# A helical minibinder against a bacterial dioxygenase ferredoxin

The target was the ferredoxin subunit of a bacterial bifunctional 3-phenylpropionate/cinnamic acid dioxygenase. Its site combined strands, loops and a short stretch of helix, with acidic side chains bordering a hydrophobic patch.

Target sequence: MTWIRACEAAAVAEGETAVVERPPAAPVAVFNVDGDFYATDDTCTHDRYSLADGYIDDDVVECPLHMAKFCIRTGKALSLPATTDLTPYPVKVEGGVVYVDL

Starting design, an 83-residue minibinder: SAKEEARYLARMLDREFDRFYDELERRYPSSRAFIRRIYRRAKQLLRKAKKKKPKRRLLKIKQEIRNFRTAGRVQAEYFRRAA

Computed backbone of the complex, before any changes:
């Protein structure tokens, strides 16, 4: 079990995102969708822009430049130009803290 | 009120979209088609937020303001470097 502390649940409101750095690996984005937390790769698979800097619409995140869309819940690529899914990561909330299994 | 605040913020953001993307198009004319696509998407997302149920509308409009502040910086930097 490799649960790491990502953020305080209260610090990430609905529709907001936190980024978990883990060098040398690529960062992980943590999303609050309607009070539930989800985690995926933060790096858009089409280009290298941060999805945390993009557009969030319900459970869909969109790259800020080329409009590649991904399902936040599953990581699945939903639209071109994205053709590769994001990796989703398990999340749990304990004692008001969000943990991600990395 | 939340209804009045939502209406005010939506109008403010709508004007900021027009100003920001019009300036990008003028400054980077070779990227006009791409900038127009980004502009249309931003307007579409704001329109969607404005159609949410009253209880959620202010929240979604504030989210679109946050989206613009972050995505706009990335977009401006992208076109600046490409110029």
């Amino acid at each position: 079990m490799t649960w790491i502390r990502a953020c305080e649940a209260a610090a990430v409101a609905e529709g907001e995102t936190a980024v978990v750095e883990r060098p040398p690996a690529a960062p992980v984005a943590v999303f609050n969708v309607d009070g539930d937390f989800y985690a995926t790769d933060d790096t858009c698979t089409h280009d290298r822009y941060s999805l945390a800097d993009g557009y969030i619409d319900d459970d869909v995140v969109e790259c800020p430049l080329h409009m590649a869309k991904f399902c936040i819940r599953t990581g699945k690529a939903l639209s071109l130009p994205a053709t590769t899914d994001l990796t989703p990561y398990p999340v749990k909330v304990e004692g008001g803290v969000v943990y991600v299994d990395l | 009120s939340a209804k009045e605040e939502a209406r005010y913020l939506a109008r403010m953001l709508d004007r900021e979209f027009d100003r920001f993307y019009d300036e990008l198009e003028r400054r980077y004319p070779s990227s006009r088609a791409f900038i127009r696509r980004i502009y249309r998407r931003a307007k579409q997302l704001l329109r969607k937020a404005k159609k949410k149920k009253p209880k959620r509308r202010l929240l979604k409009i504030k989210q679109e303001i946050r989206n613009f502040r972050t995505a706009g910086r990335v977009q401006a930097e992208y076109f600046r470097r490409a110029a």

The target's Tyr55, Pro64, Leu65 and Met67 formed the patch, while Glu14, Glu16, Asp34, Asp53, Asp57, Asp58 and Glu62 supplied negative charge. The binder met this surface with helices 2 and 3 and the loop between them.

Each mutant was made from, and compared with, the working design, meaning the best design up to that point. All structures and binding effects described here were computed and would need confirmation by experiment.

## The helices at the hydrophobic patch

The mutant carrying V74Y and Q75Y was predicted to underperform the starting design by a wide margin. On binder helix 3, Val74 had nestled among the target's Tyr49, Asp53 and Pro64, while Gln75 had hydrogen-bonded to target Tyr55 and the Pro64 backbone. The mutant could not be placed reliably on the target. Two aromatic rings may have crowded this spot, but neither was tested alone.

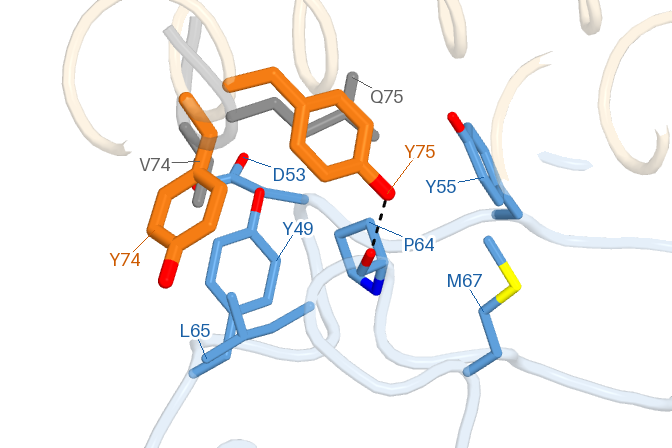
V74Y and Q75Y, with old side chains in gray, new ones in orange, and target residues including Tyr49, Asp53, Tyr55 and Pro64 in blue. Each close-up shows one of several predicted models, with close polar atoms joined by dashes; only those that persist from model to model count as bonds in the text.

A71L, compared with the working design, was predicted to reduce affinity sharply. Binder Ala71, on helix 3, had rested against target Tyr55 and shared a backbone-to-backbone hydrogen bond with target Asp53. With leucine, no dependable bound arrangement emerged. Such a bond brings two main chains close, and a branched side chain may have interfered with that approach.

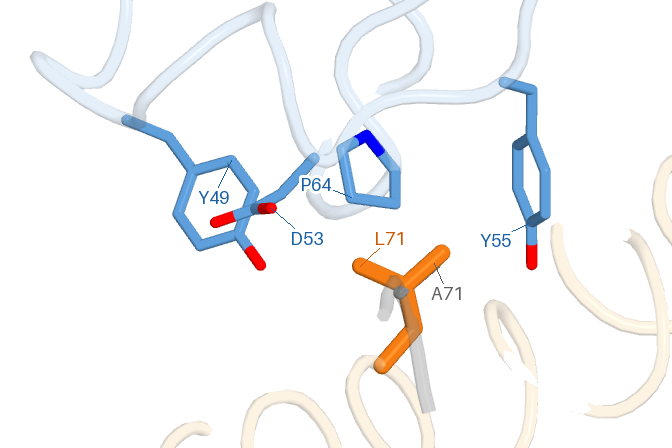
A71L beside target Tyr49, Asp53, Tyr55 and Pro64.

Under R37W and Y78V, computed affinity went down steeply. Binder Arg37 on helix 2 had lain against target Met67, and binder Tyr78 on helix 3 against target Leu65. The mutant's position on the target was uncertain. Added bulk at one site, reduced coverage at the other, or both could have been responsible.

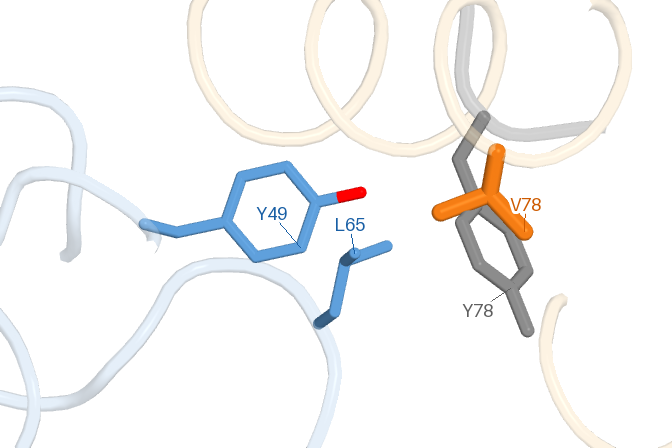
Y78V near target Tyr49 and Leu65, with the mutant superimposed on the earlier design's pose.

With A71R engineered in, the binder was expected to be a looser partner. No reliable complex remained in which to trace the alanine's former contacts with target Asp53 and Tyr55. The long arginine cost less than leucine had, so size alone did not appear to set the penalty.

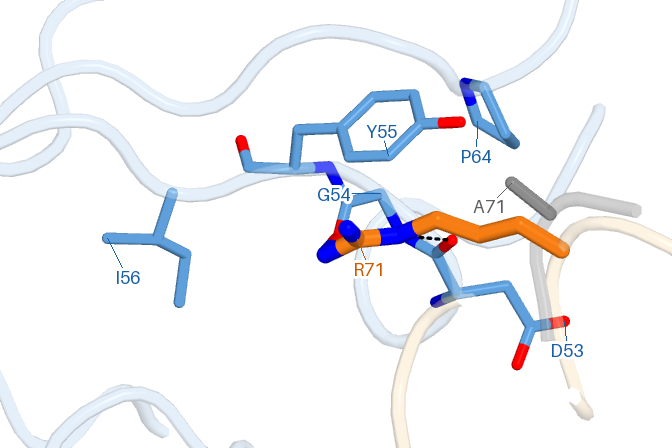
A71R among target Asp53, Gly54, Tyr55, Ile56 and Pro64.

## The connecting loop and its flanking helices

The K52L mutant underperformed the working design in the predictions. Binder Lys52, in the loop, had formed a salt bridge with target Asp58, and the mutant had no clearly defined binding mode. Leucine cannot pair with a carboxylate, which suggested that positive charge was useful at this acidic edge.

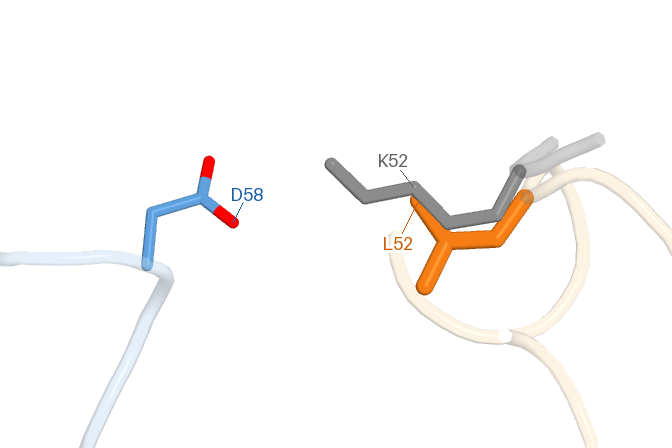
K52L next to target Asp58.

Relative to the working design, A71S was predicted to lower affinity greatly. Where alanine had fitted against target Asp53 and Tyr55, serine left the complex unresolved. Its hydroxyl may have been costly to bury. Taken with leucine and arginine, the result suggested that binder position 71 needed to be both small and nonpolar.

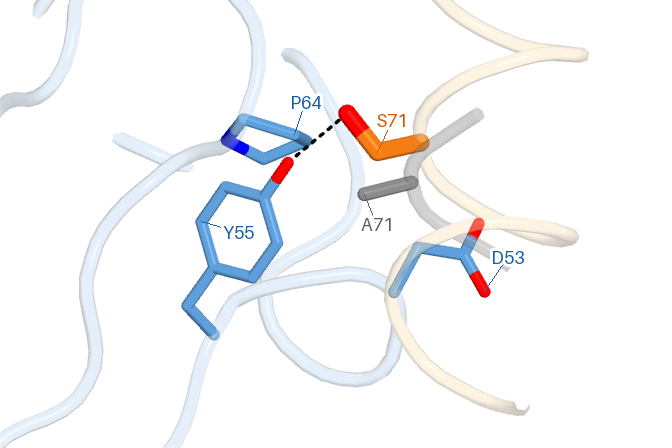
A71S with target Asp53, Tyr55 and Pro64.

Under I38L, modelled affinity went up markedly. This residue on binder helix 2 switched its contact from target Met67 to Leu65, and binder Ala71 gained contact with target Pro64. Meanwhile, binder Arg41 and Leu45 lost their packing against target Glu62 and Asp57, respectively, and binder Arg56 lost its salt bridge to target Glu14. Leucine branches farther from the backbone than isoleucine, which may have seated the helices better on the patch. I38L was carried forward.

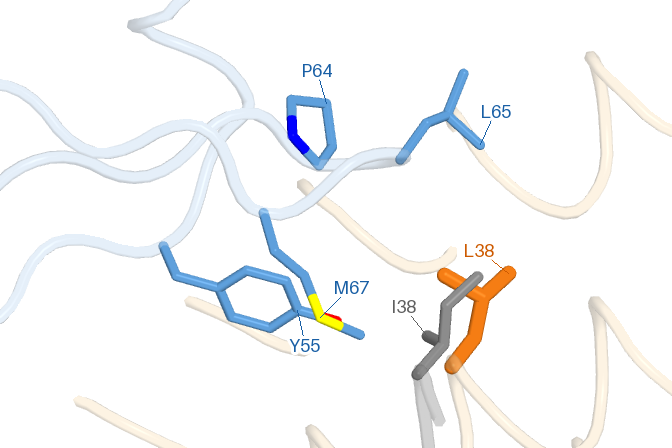
I38L facing target Tyr55, Pro64, Leu65 and Met67.

Once L45E and K52A were introduced, the binder was predicted to be a far looser partner. Binder Leu45 had touched target Tyr55, whereas glutamate put a negative charge near target Asp57, which also lost its salt bridge to binder Lys48. Binder Lys52 had by then only grazed target Asp58, and alanine made no lasting contact. New contacts from binder Arg41 to target Glu62 and from binder Arg66 to target Glu16 did not compensate. Repulsion was a plausible cause, although the mutations were not separated.

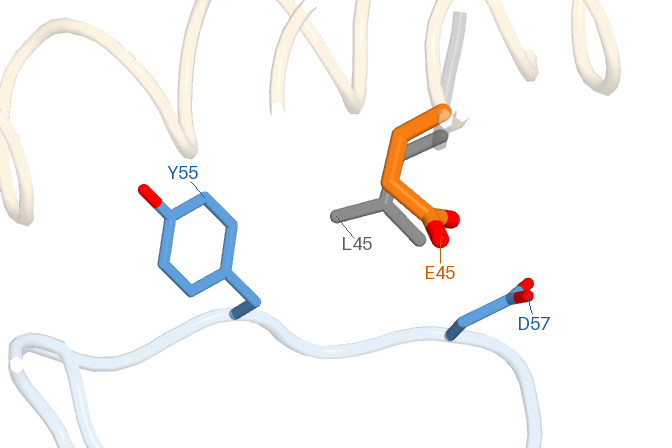
L45E beside target Tyr55 and Asp57.

## Around target Tyr55

The combination of R66P and N67E fell far behind the working design in predicted binding. On binder helix 3, Arg66 had only brushed the target, but Asn67 had contacted target Tyr55 and hydrogen-bonded to the Ile56 backbone. The mutant found no trustworthy placement. Proline may have distorted the helix, and glutamate may have been repelled by the acidic surface.

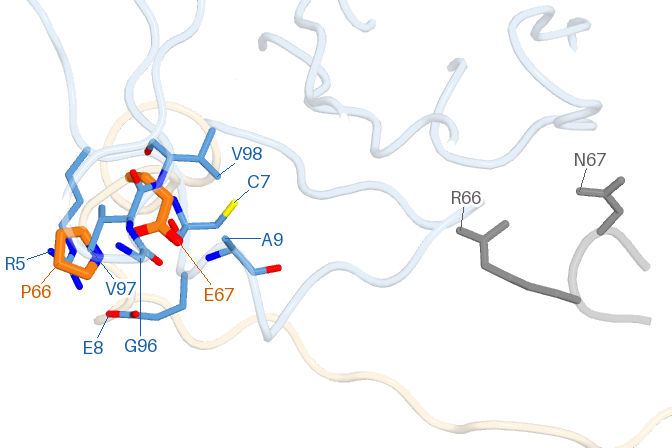
R66P and N67E, with the mutant overlaid on the earlier design's pose and target residues including Arg5, Glu8 and Val97 drawn.

E64L, compared with the working design, was predicted to enhance affinity. Binder Glu64 on helix 3 had made no persistent contact, whereas leucine reached target Tyr55. Binder Arg41 regained its packing against target Glu62, and binder Arg56 its salt bridge to target Glu14. Binder Gln63 moved its hydrogen bond from the backbone of target Ile56 to that of Glu14, and binder Gln75 lost its bond to target Tyr55. Covering the ring while removing a negative charge probably suited this site, and E64L joined I38L in the working design.

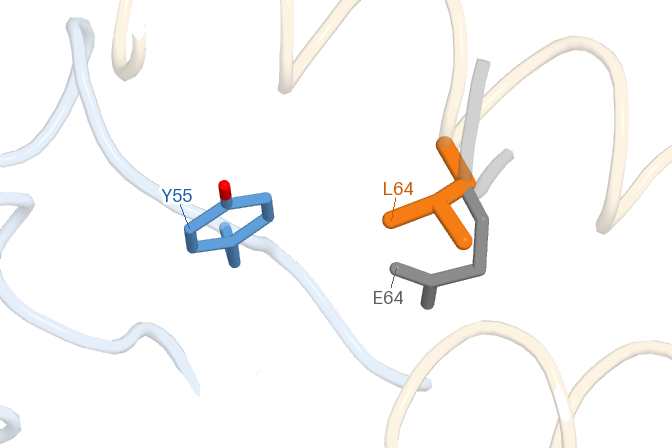
E64L alongside target Tyr55.

Under L45A, computed affinity dropped a long way. Leucine on binder helix 2 had leaned against target Tyr55, but alanine made no stable contact, and a salt bridge between binder Lys60 and target Glu14 also disappeared. Since no charge was introduced, the loss suggested that the leucine's hydrophobic reach mattered in itself.

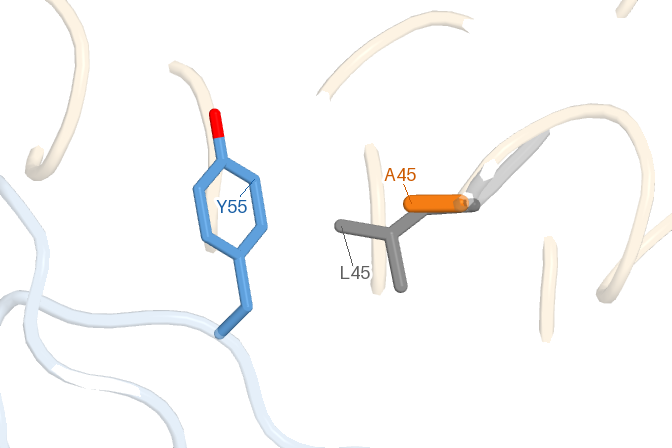
L45A opposite target Tyr55.

## The interface by target Met67, Glu16 and Asp53

With R37F built in, the binder was modelled as a looser partner. Phenylalanine lay against target Met67 just as arginine had, so the contacts did not explain the decline.

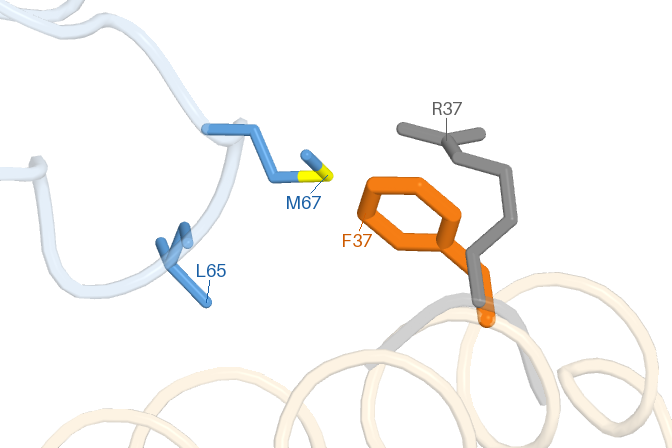
R37F near target Leu65 and Met67.

The R66A mutant roughly matched the working design in predicted binding. By this stage binder Arg66 had both packed against target Glu16 and formed a salt bridge with it, and alanine did neither. That pair apparently contributed little, as often happens when water competes for charged groups. The working design kept its arginine.

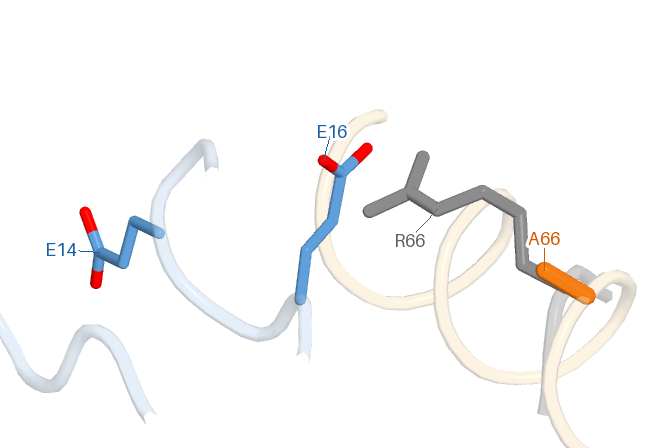
R66A with target Glu14 and Glu16.

R37V and T70K together were predicted to improve affinity over the working design. Binder Val37 preserved the contact with target Met67. On helix 3, binder Lys70 lay against target Asp53 as threonine had, but its hydrogen bond went to the backbone of target Ala52 instead of Asp53. A compact hydrophobic group beside methionine and a positive charge near aspartate were both plausible benefits, though neither could be credited alone. Both mutations were carried forward.

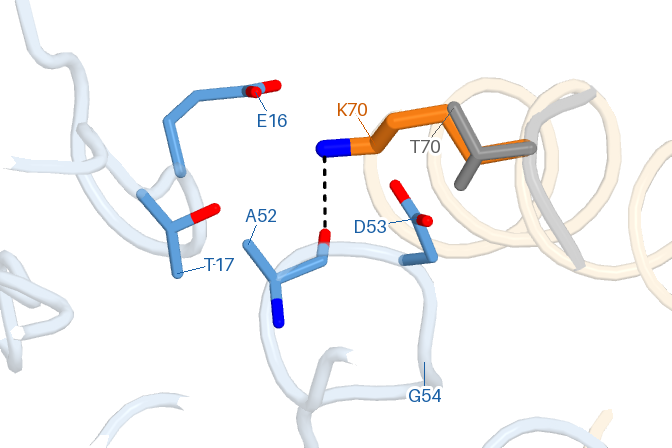
T70K among target Glu16, Thr17, Ala52, Asp53 and Gly54.

## Across the target's strands

When L45W and L59R were engineered in, the binder was expected to hold the target more loosely. Binder Trp45 kept the leucine's contact with target Tyr55, extended to Asp57 and Glu62, and hydrogen-bonded to the latter. On helix 3, binder Arg59 formed a salt bridge with target Glu14, which leucine had scarcely reached. Binder Lys60 gained a salt bridge to target Asp57, binder Gln63 shifted its bond back from target Glu14 to Ile56, and binder Lys70 lost its bond to target Ala52. The added contacts may have come at the price of a poorer overall fit.

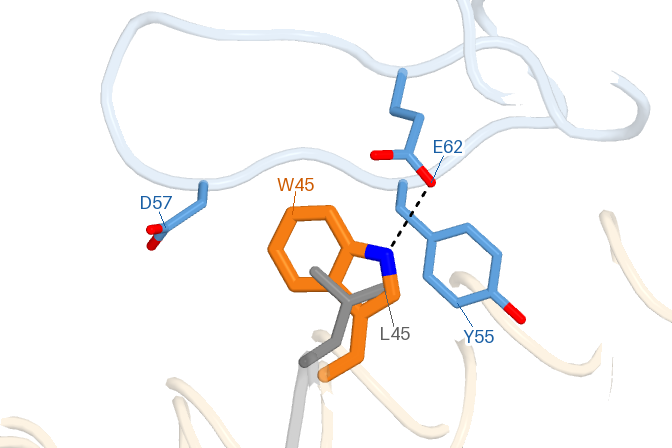
L45W beside target Tyr55, Asp57 and Glu62.

The mutant with N67Y and Y78I was computed to perform far below the working design. Binder Tyr67 spread over target Gly54, Tyr55 and Pro64 but lacked the asparagine's hydrogen bond to the target Ile56 backbone. Binder Ile78 still touched target Leu65. Although binder Lys60, Lys70 and Val74 found new contacts, the target's Leu65, Asp57 and Asp58 lost interactions with binder Phe34, Lys48 and Lys60, respectively. This suggested a shift across the interface, which could not be assigned to either mutation.

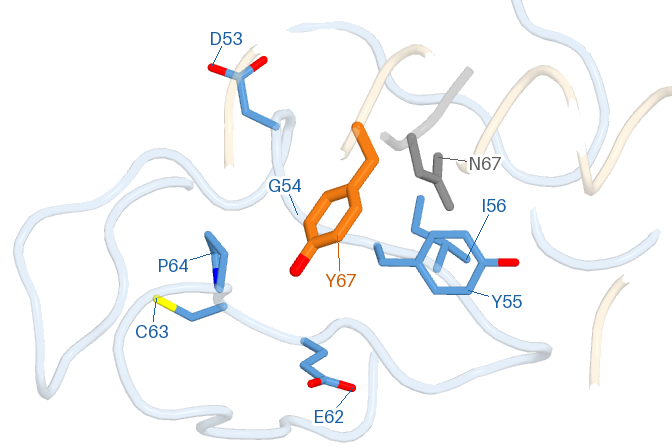
N67Y with target residues including Gly54, Tyr55, Ile56 and Pro64.

## What the site asked of a binder

The best design overall carried R37V, I38L, E64L and T70K. It was predicted to bind far better than the start, and its interface was modelled with confidence.

Final sequence: SAKEEARYLARMLDREFDRFYDELERRYPSSRAFIRVLYRRAKQLLRKAKKKKPKRRLLKIKQLIRNFRKAGRVQAEYFRRAA

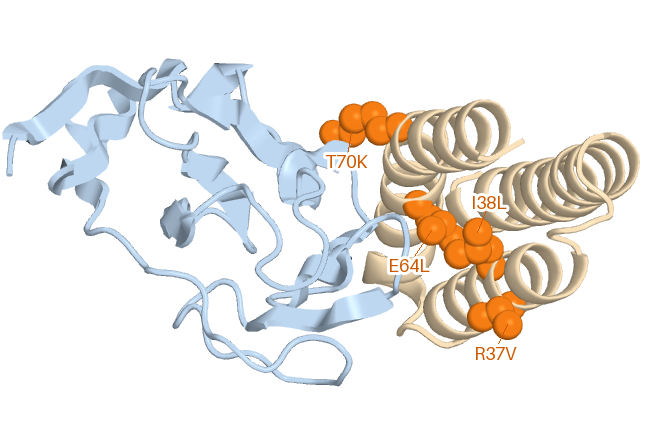
The whole final complex, with the target in pale blue, the binder in pale orange and the side chains that differ from the start as orange spheres.

The predictions favored moderately sized aliphatic side chains around the hydrophobic patch: leucines at binder positions 45 and 64 against target Tyr55, leucine over isoleucine at binder position 38, and alanine at 71, where the backbones met. Binder Phe34, Val37, Val74 and Tyr78 covered the stretch from target Pro64 to Met67.

Around this core, the favored design hydrogen-bonded to the target backbone through Gln63, Asn67, Lys70 and Gln75. It met the target's acids with Arg41, Lys48, Lys52, Arg56 and Lys60, while its salt bridge from Arg66 appeared dispensable. Many of these positions were never varied alone, so their individual worth remained uncertain.

The predictions argued against replacing binder Ala71, shortening Leu45, or placing leucine at 52 or phenylalanine at 37. With less certainty, because the mutations came in pairs, they also disfavored new acids facing the site, proline within helix 3, smaller residues at 78, and large aromatics at 45, 67, 74 and 75. Overall, they favored a close hydrophobic fit with a positively charged border over simply adding contacts.